Substitutions in a nanobody against a Meloidogyne TDP-43 N-terminal domain protein

The nanobody covered a surface made of the target's N-terminal tail, adjoining strands and a largely nonpolar helix face. The target was a TAR DNA-binding protein 43 N-terminal domain-containing protein from Meloidogyne. All structures and binding effects here are a model's predictions, presumably reasonable but not measured.

Target sequence: MSEQRFVKVREDGEIVAVPLSPTGELSLHMLKIAFPRAYGLKYTDQIVPTRPNPSKYLVYFDGKEFFSDPIAGWNGIFEVMCTPPPPSPPRRPMSGILS

Starting nanobody: QVQLQESGGGLVQAGGSLRLSCAASGRSFRNLLMGWYRQAPGKERELVATIFARGPTYYADSVRGRFTIARDNAKNTVYLQMNSLNPEDTAVYYCNAFILFDDSDDSRQYWGQGTQVTVSS

The two are predicted to dock like this:
Amino acid sequence: MSEQRFVKVREDGEIVAVPLSPTGELSLHMLKIAFPRAYGLKYTDQIVPTRPNPSKYLVYFDGKEFFSDPIAGWNGIFEVMCTPPPPSPPRRPMSGILS
Amino acid sequence: QVQLQESGGGLVQAGGSLRLSCAASGRSFRNLLMGWYRQAPGKERELVATIFARGPTYYADSVRGRFTIARDNAKNTVYLQMNSLNPEDTAVYYCNAFILFDDSDDSRQYWGQGTQVTVSS
Repeated sequence: MSEQRFVKVREDGEIVAVPLSPTGELSLHMLKIAFPRAYGLKYTDQIVPTRPNPSKYLVYFDGKEFFSDPIAGWNGIFEVMCTPPPPSPPRRPMSGILS
Repeated sequence: QVQLQESGGGLVQAGGSLRLSCAASGRSFRNLLMGWYRQAPGKERELVATIFARGPTYYADSVRGRFTIARDNAKNTVYLQMNSLNPEDTAVYYCNAFILFDDSDDSRQYWGQGTQVTVSS
């Protein structure tokens, strides 16, 4: 049986596996199931993972559905690019205690 | 090591229902992506449904609204409820699991042996 391929995707330190299509692309639809606010994908400088300002490489997106196989392949850890979450509703009682 | 055991396949009339089960042994569901794939004769294997460790589910367009994937983390088992079956759903159905180990570049993929689903008209 052929091997299913997947990509490891990180958001805020958490890593989630996302399956690739049979032709080796990642669908935006599938990515959004795992990360509802996703709009893009990038990978970082592989020299030092803790580097504070890593080089970034955008994964090509065809403008419709698919992220294409990056030059270095899908074997690393990719960072998802997400819109910000909606703001929380305001709460009052605890803010007066901080200071 | 993880082993996957499918069950619930068989012969059913068009319009009928089946429920597939896939039990995973030897590993908890933490960092476990599970899914169902199918392969009809002469066709490439296709993803049918998947459930992410965090709970979200995906369905192929051909089964959306008719199939439901669910997970019982206490039993390390995923289920595929298949309703309104038609002859084009005839295939061998395979369970698949991906395990992502914490803080490791190690990942493992496991397949079940497959269970035949045959839908007669």

Residues are numbered sequentially along each chain, not by an antibody scheme, and all substitutions were in the binder. Initially, binder CDR2 lay across the target's helix and a strand, CDR1 and CDR3 met the strands, and CDR3 shared the tail with framework residues Y37, R45, Y94 and W111. Each mutant was made from and compared with the current lead, at first the starting nanobody.

For T50V+R54Y+Q109H, the predicted effect was strongly negative, and no reliable pose emerged. In CDR2, T50 had no steady contact, while R54 lay against target V16. Q109 in CDR3 had hydrogen-bonded to target E3 and the backbone of target Q4, bonds that a histidine ring may not reproduce.

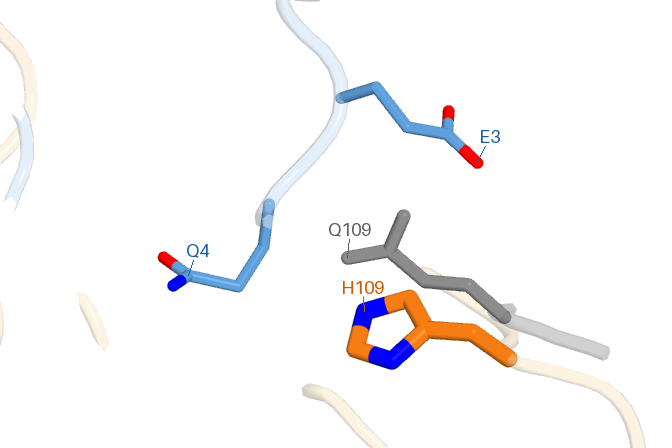
Q109H overlaid on the earlier pose near target E3 and Q4, with the old side chain gray, the new one orange and target residues blue. These views use one predicted model apiece and draw its polar contacts as dashes; a bond that most other predictions lack is treated as absent in the text.

F52L+F98D+Q109Y was computed to be highly unfavorable, leaving the binding mode uncertain. F52 in CDR2 had bridged target V18, P19, M30, I33 and A34, a nonpolar patch that leucine would probably cover less fully. The mutant also put a charge where CDR3's F98 had met target F6, and replaced the Q109 amide.

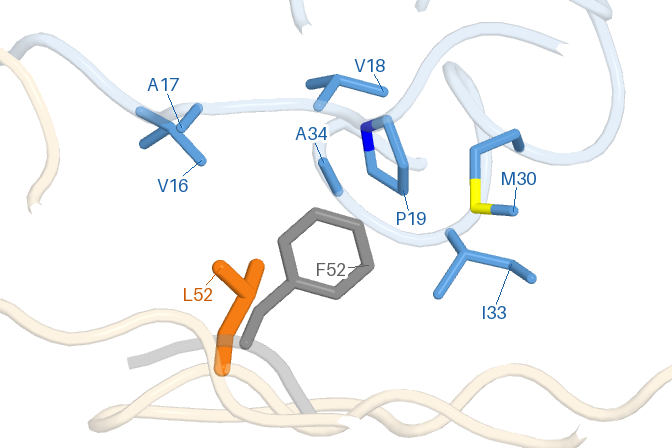
F52L overlaid on the earlier pose near target V18, P19, M30, I33 and A34.

With P56F+Y58S, the modelled interaction became much weaker and its geometry unclear. Both CDR2 residues had rested on the target helix, P56 against I33 and Y58 against M30 and I33. Phenylalanine may have crowded that surface, while serine offered little to cover it.

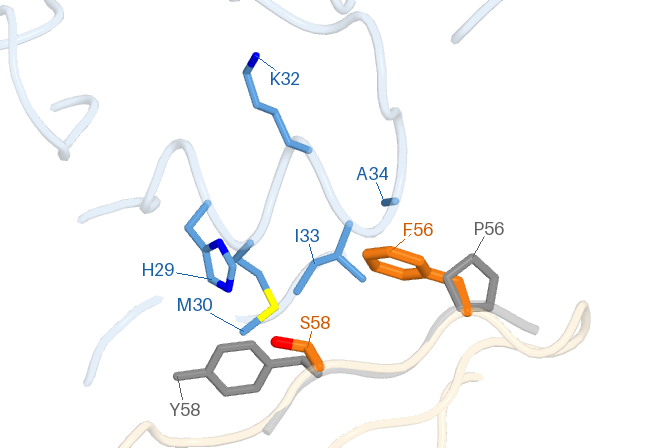
P56F+Y58S overlaid on the earlier pose beside target M30 and I33.

P56Q+F98W was expected to hurt badly, and the model could not settle on a complex. Glutamine brought a polar group toward target I33, and tryptophan may have been too large for the space beside target F6.

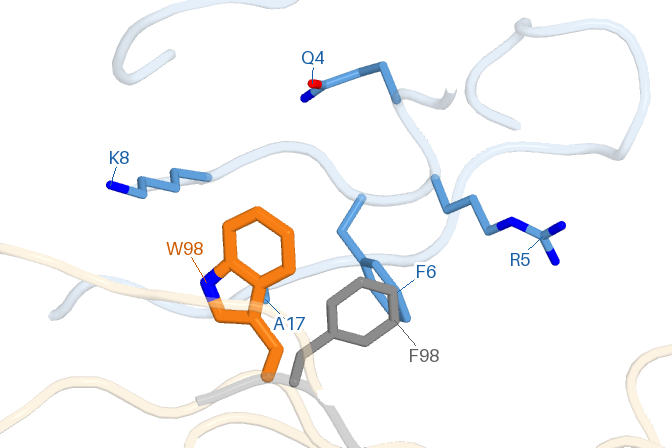
F98W near target F6, K8 and A17.

The modelled interface deteriorated sharply with P56V+S104T+D105N, losing its defined pose. Valine kept a nonpolar group for target I33. In CDR3, S104 had no steady partner, and D105 had bonded to target K8 through its backbone, which asparagine retains. The contacts offered no clear explanation.

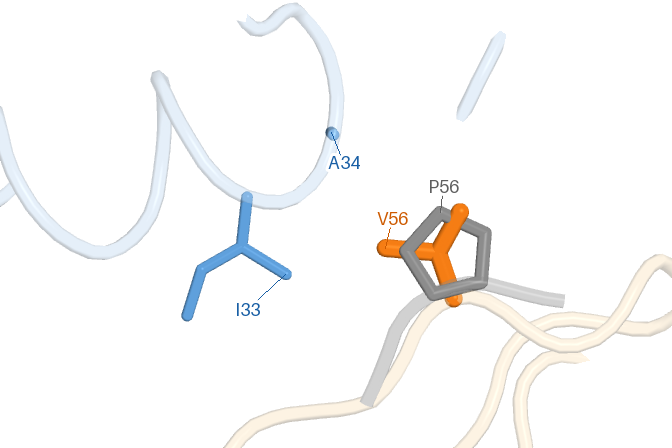
P56V overlaid on the earlier pose near target I33 and A34.

T50M+Q109K had a negative predicted effect, milder than the preceding ones, though its pose was also uncertain. Methionine added bulk at a position without steady contact. Lysine might have complemented target E3 in charge, but it cannot both donate and accept hydrogen bonds as Q109 could.

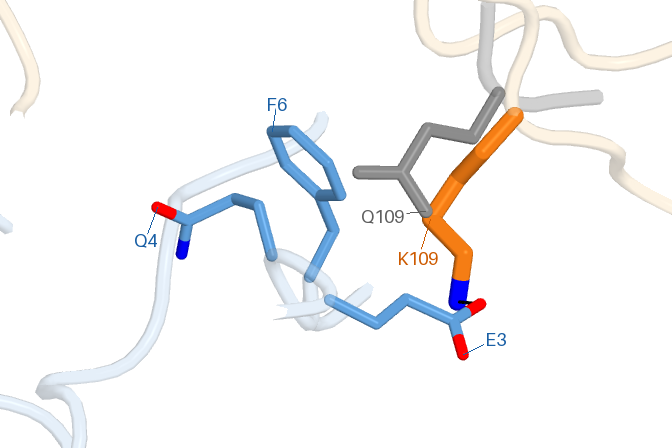
Q109K near target E3, Q4 and F6.

F98L+S107R was computed to be very unfavorable, with no dependable placement on the target. Leucine removed the aromatic partner of target F6. S107 in CDR3 had only grazed target K8, and arginine there may have introduced repulsion between like charges.

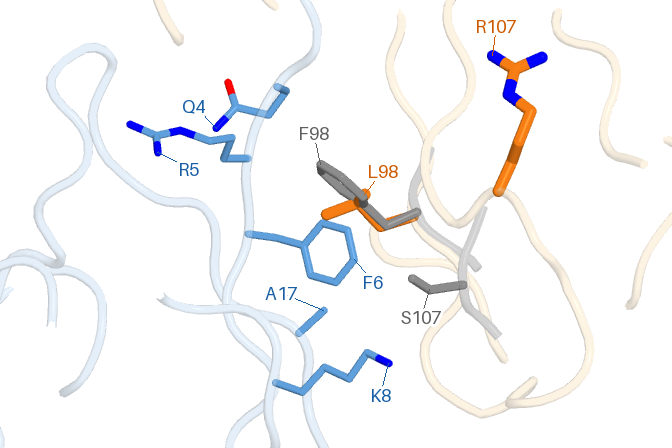
F98L+S107R overlaid on the earlier pose near target F6 and K8.

L33G+R54Q+Y58A greatly weakened the modelled interaction and left it unresolved. L33 in CDR1 had touched target A17 and P19, R54 target V16, and Y58 the helix. Shortening all three probably stripped away too much complementary surface.

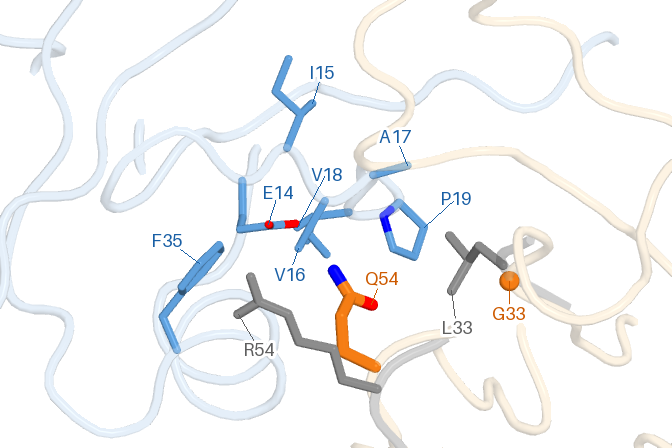
L33G+R54Q overlaid on the earlier pose near target V16, A17 and P19.

For A53S+L100I+S107D, the predicted effect was strongly positive, and this mutant became the current lead. L100 and S107 in CDR3 had both been marginal neighbors of target K8. Now I100 and D107 lay against it, and D107 formed a salt bridge with it. Position 53 in CDR2 had no steady contact before or after. Better engagement of the lysine's hydrocarbon stem and charged tip plausibly explained the gain, although no substitution was tested alone.

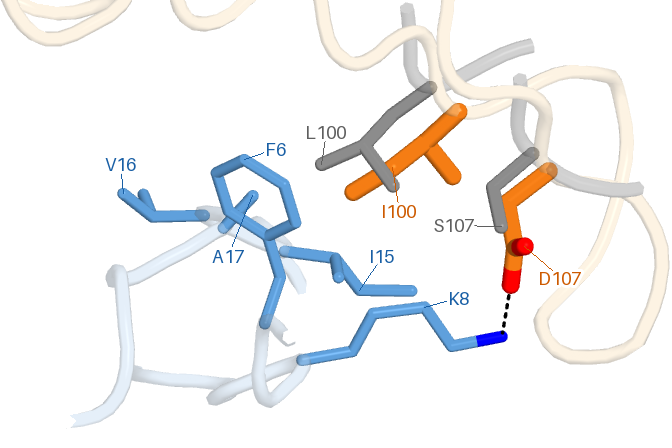
L100I+S107D near target K8 and I15.

Y58T+D107W was expected to hurt severely, and the pose became unreliable. Tryptophan could not maintain the new salt bridge to target K8, and threonine probably fell short of the helix surface that Y58 had covered.

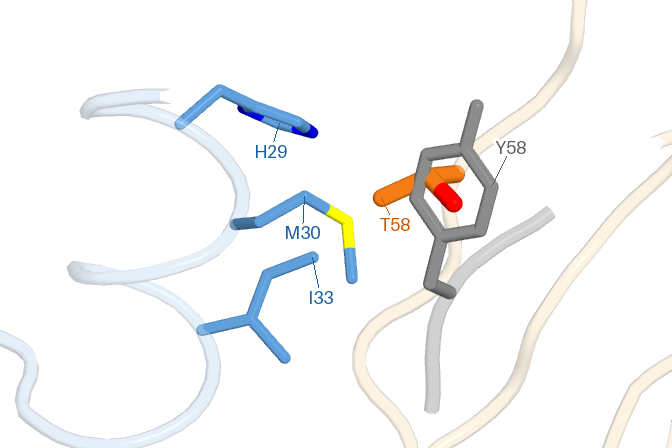
Y58T beside target H29, M30 and I33.

F52M+N96E+S104T caused a steep deterioration of the modelled interface, with no clear binding mode. Flexible methionine may have filled the nonpolar patch less well than the F52 ring. Glutamate added charge where CDR3's N96 had brushed target F6, and threonine may have disturbed the backbone hydrogen bond that S104 made to target K8 in this lead.

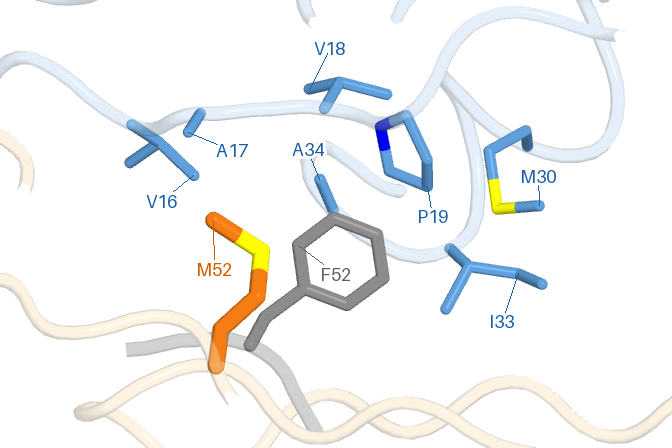
F52M overlaid on the earlier pose near target V18, P19, M30, I33 and A34.

With L33G+I100D, the modelled interaction was far weaker and the complex poorly defined. Glycine removed the side chain that now met target F6 and A17. Aspartate, although opposite in charge to target K8, presumably could not replace the nonpolar contact I100 had made with it.

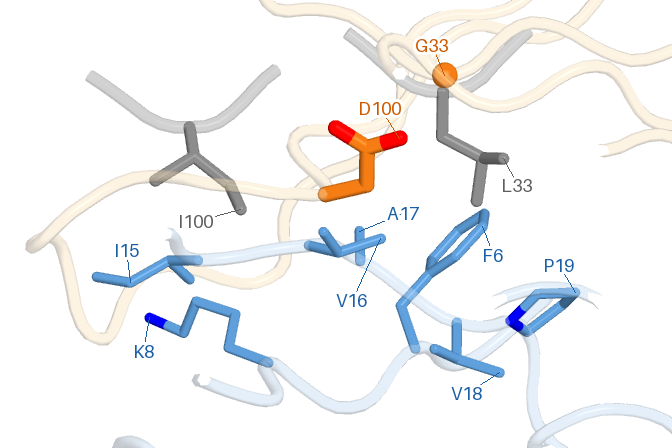
L33G+I100D overlaid on the earlier pose near target F6, K8 and A17.

Y58P+F98Y+S104N was computed to be strongly unfavorable and gave no trustworthy pose. Proline removed the ring covering target M30 and I33 and may have distorted the backbone. Tyrosine added a hydroxyl near nonpolar target F6 and A17, while asparagine altered the residue whose backbone bonded to target K8.

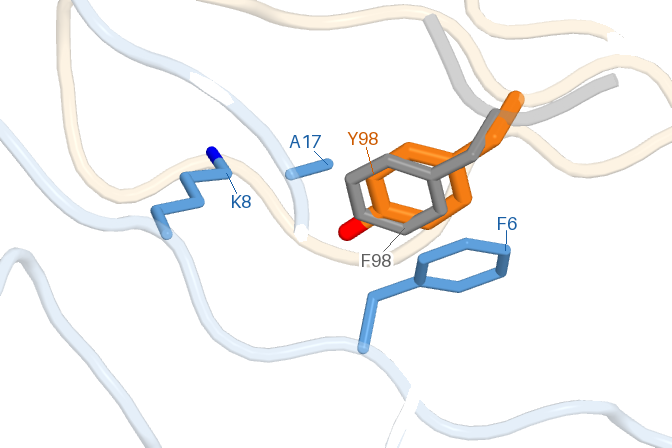
F98Y near target F6, K8 and A17.

The predicted effect of F52L+S104Q was heavily negative, with an uncertain pose. Glutamine could in principle keep the backbone bond to target K8, so losing the F52 ring from the nonpolar patch seemed the likelier cause.

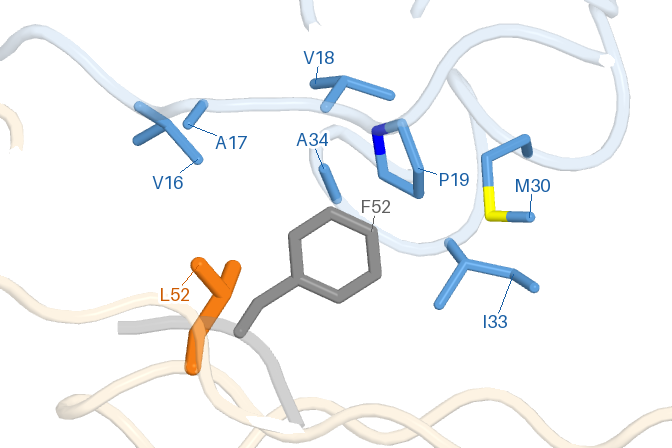
F52L overlaid on the earlier pose near target V18, P19, M30, I33 and A34.

L33T+D105Y improved the modelled interface and was carried forward as the current lead. T33 kept leucine's contacts with target F6 and A17 and added a hydrogen bond to the A17 backbone, as suits a small hydroxyl side chain beside a strand. D105 had by then only skimmed target K8, whereas Y105 rested on target I77. Binder I100 also gained contact with target I15. Either substitution, or both, could have supplied the benefit.

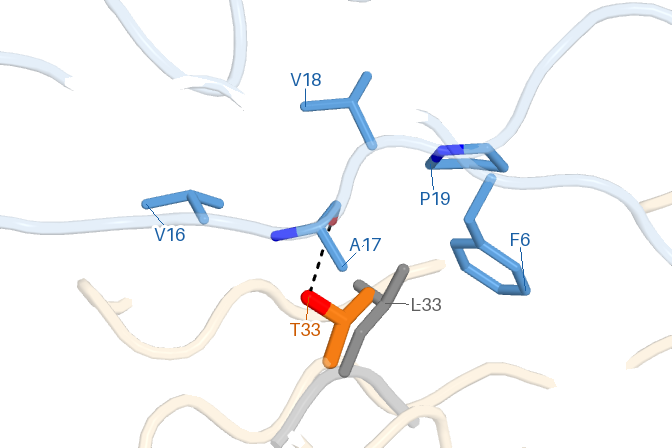
L33T near target F6, A17 and P19.

P56G+S104T was computed to be about neutral, so the current lead was retained. Glycine kept only a faint contact with target I33, and position 104 had no steady partner before or after. Binder I100 lost contact with target K8, and Y105 with target I77. Those contacts, like the proline ring, appeared dispensable in this background.

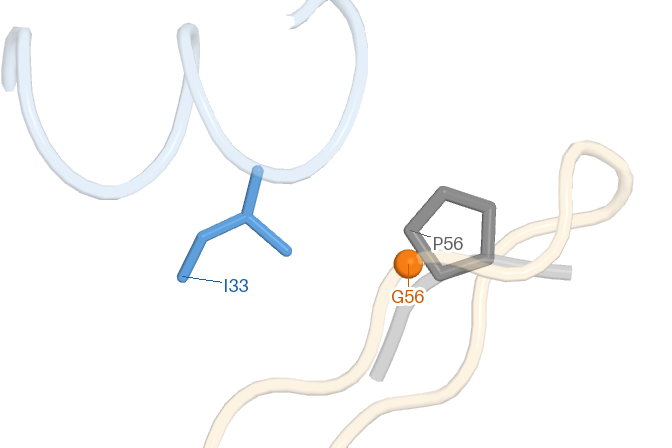
P56G beside target I33.

F52L+R54S+Y58K was expected to hurt greatly, and no convincing complex was obtained. In this lead, R54 formed salt bridges with target E11 and E14 and lay against target V16 and F35, interactions probably beyond serine's reach. The mutant also removed the F52 ring and put a positive charge where Y58 had covered target H29, M30 and I33.

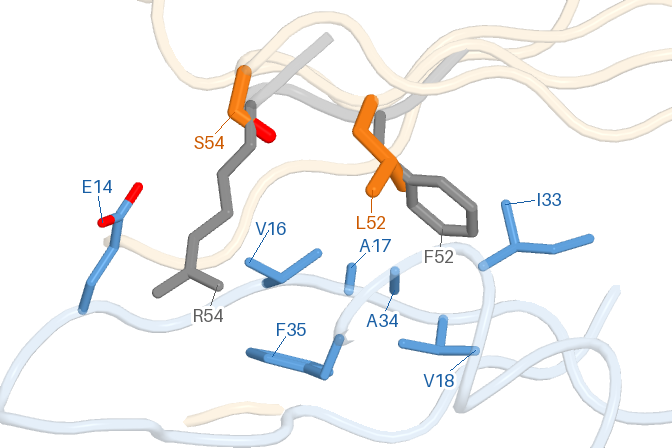
F52L+R54S overlaid on the earlier pose near target E14, V16, I33 and F35.

For T33W+Y58F+F98I, the modelled interaction weakened drastically and the pose was in doubt. Tryptophan removed the hydroxyl suited to the backbone of target A17 and may have crowded the strand. Isoleucine took away the ring beside target F6, while Y58F merely dropped a hydroxyl near the helix.

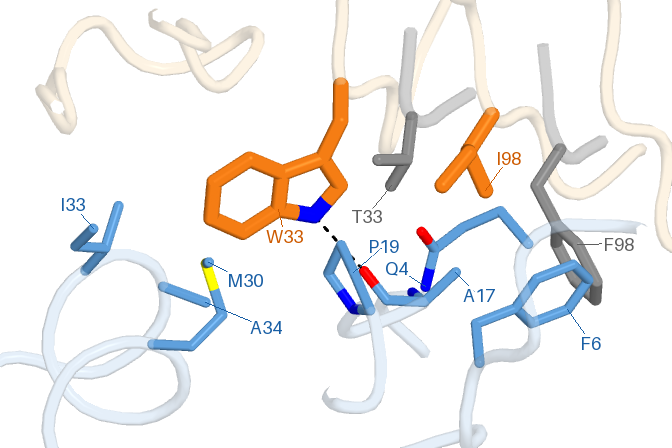
T33W+F98I near target F6, A17 and P19.

F52G+T57F+Q109L was computed to be deeply unfavorable, without a well-defined pose. Glycine left nothing to fill the nonpolar patch, and leucine could not make the Q109 side-chain hydrogen bonds to the target's tail. Phenylalanine at CDR2 position 57, where threonine had just skirted target I33, evidently did not compensate.

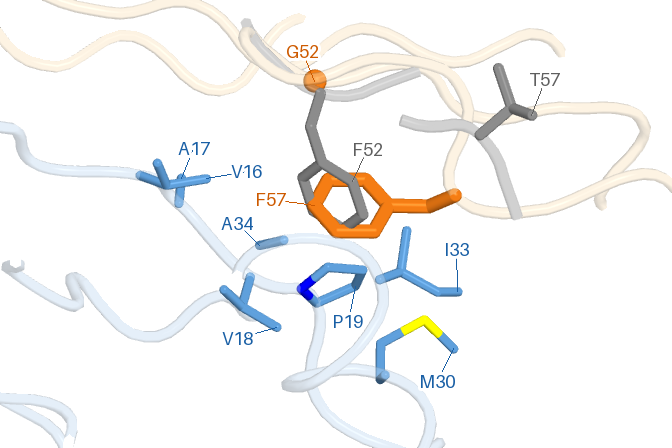
F52G+T57F overlaid on the earlier pose near target V18, M30, I33 and A34.

The best design overall carried L33T+A53S+L100I+D105Y+S107D. Its predicted binding was far better than that of the starting nanobody, and its interface was modelled with confidence.

Final nanobody: QVQLQESGGGLVQAGGSLRLSCAASGRSFRNLTMGWYRQAPGKERELVATIFSRGPTYYADSVRGRFTIARDNAKNTVYLQMNSLNPEDTAVYYCNAFIIFDDSYDDRQYWGQGTQVTVSS

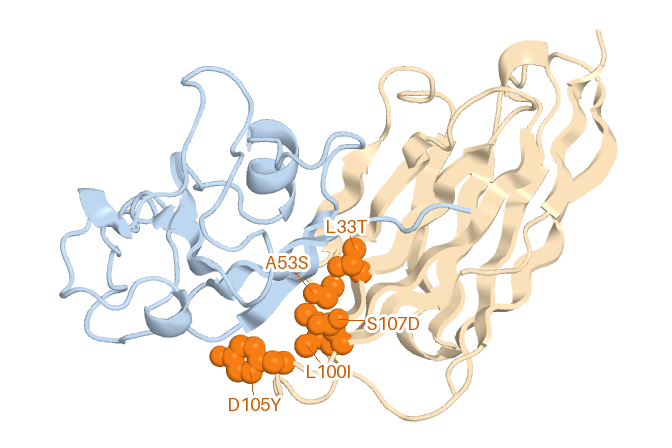
The final complex, with the target pale blue, the binder pale orange and side chains that differ from the start as orange spheres.

The predictions favored a binder with aromatic cover on the target's nonpolar surfaces: F52 between strand and helix, Y58 on target M30 and I33, and F98 against target F6. Around these they favored matched polar groups, namely an acid at 107 for target K8, arginine at 54 for target E11 and E14, threonine at 33 for the backbone of target A17, and glutamine at 109 for target E3 and Q4. Nonpolar I100 and aromatic Y105 accompanied the gains, and the framework contacts with the tail were left untested.

Every mutant that replaced binder F52, R54, Y58, F98 or Q109 was predicted to be worse, even with similar side chains. The predictions also argued against glycine or tryptophan at 33, aspartate at 100, basic or bulky residues at 107, and anything larger than proline at 56. Because substitutions always came in groups, these preferences remain inferences about individual positions.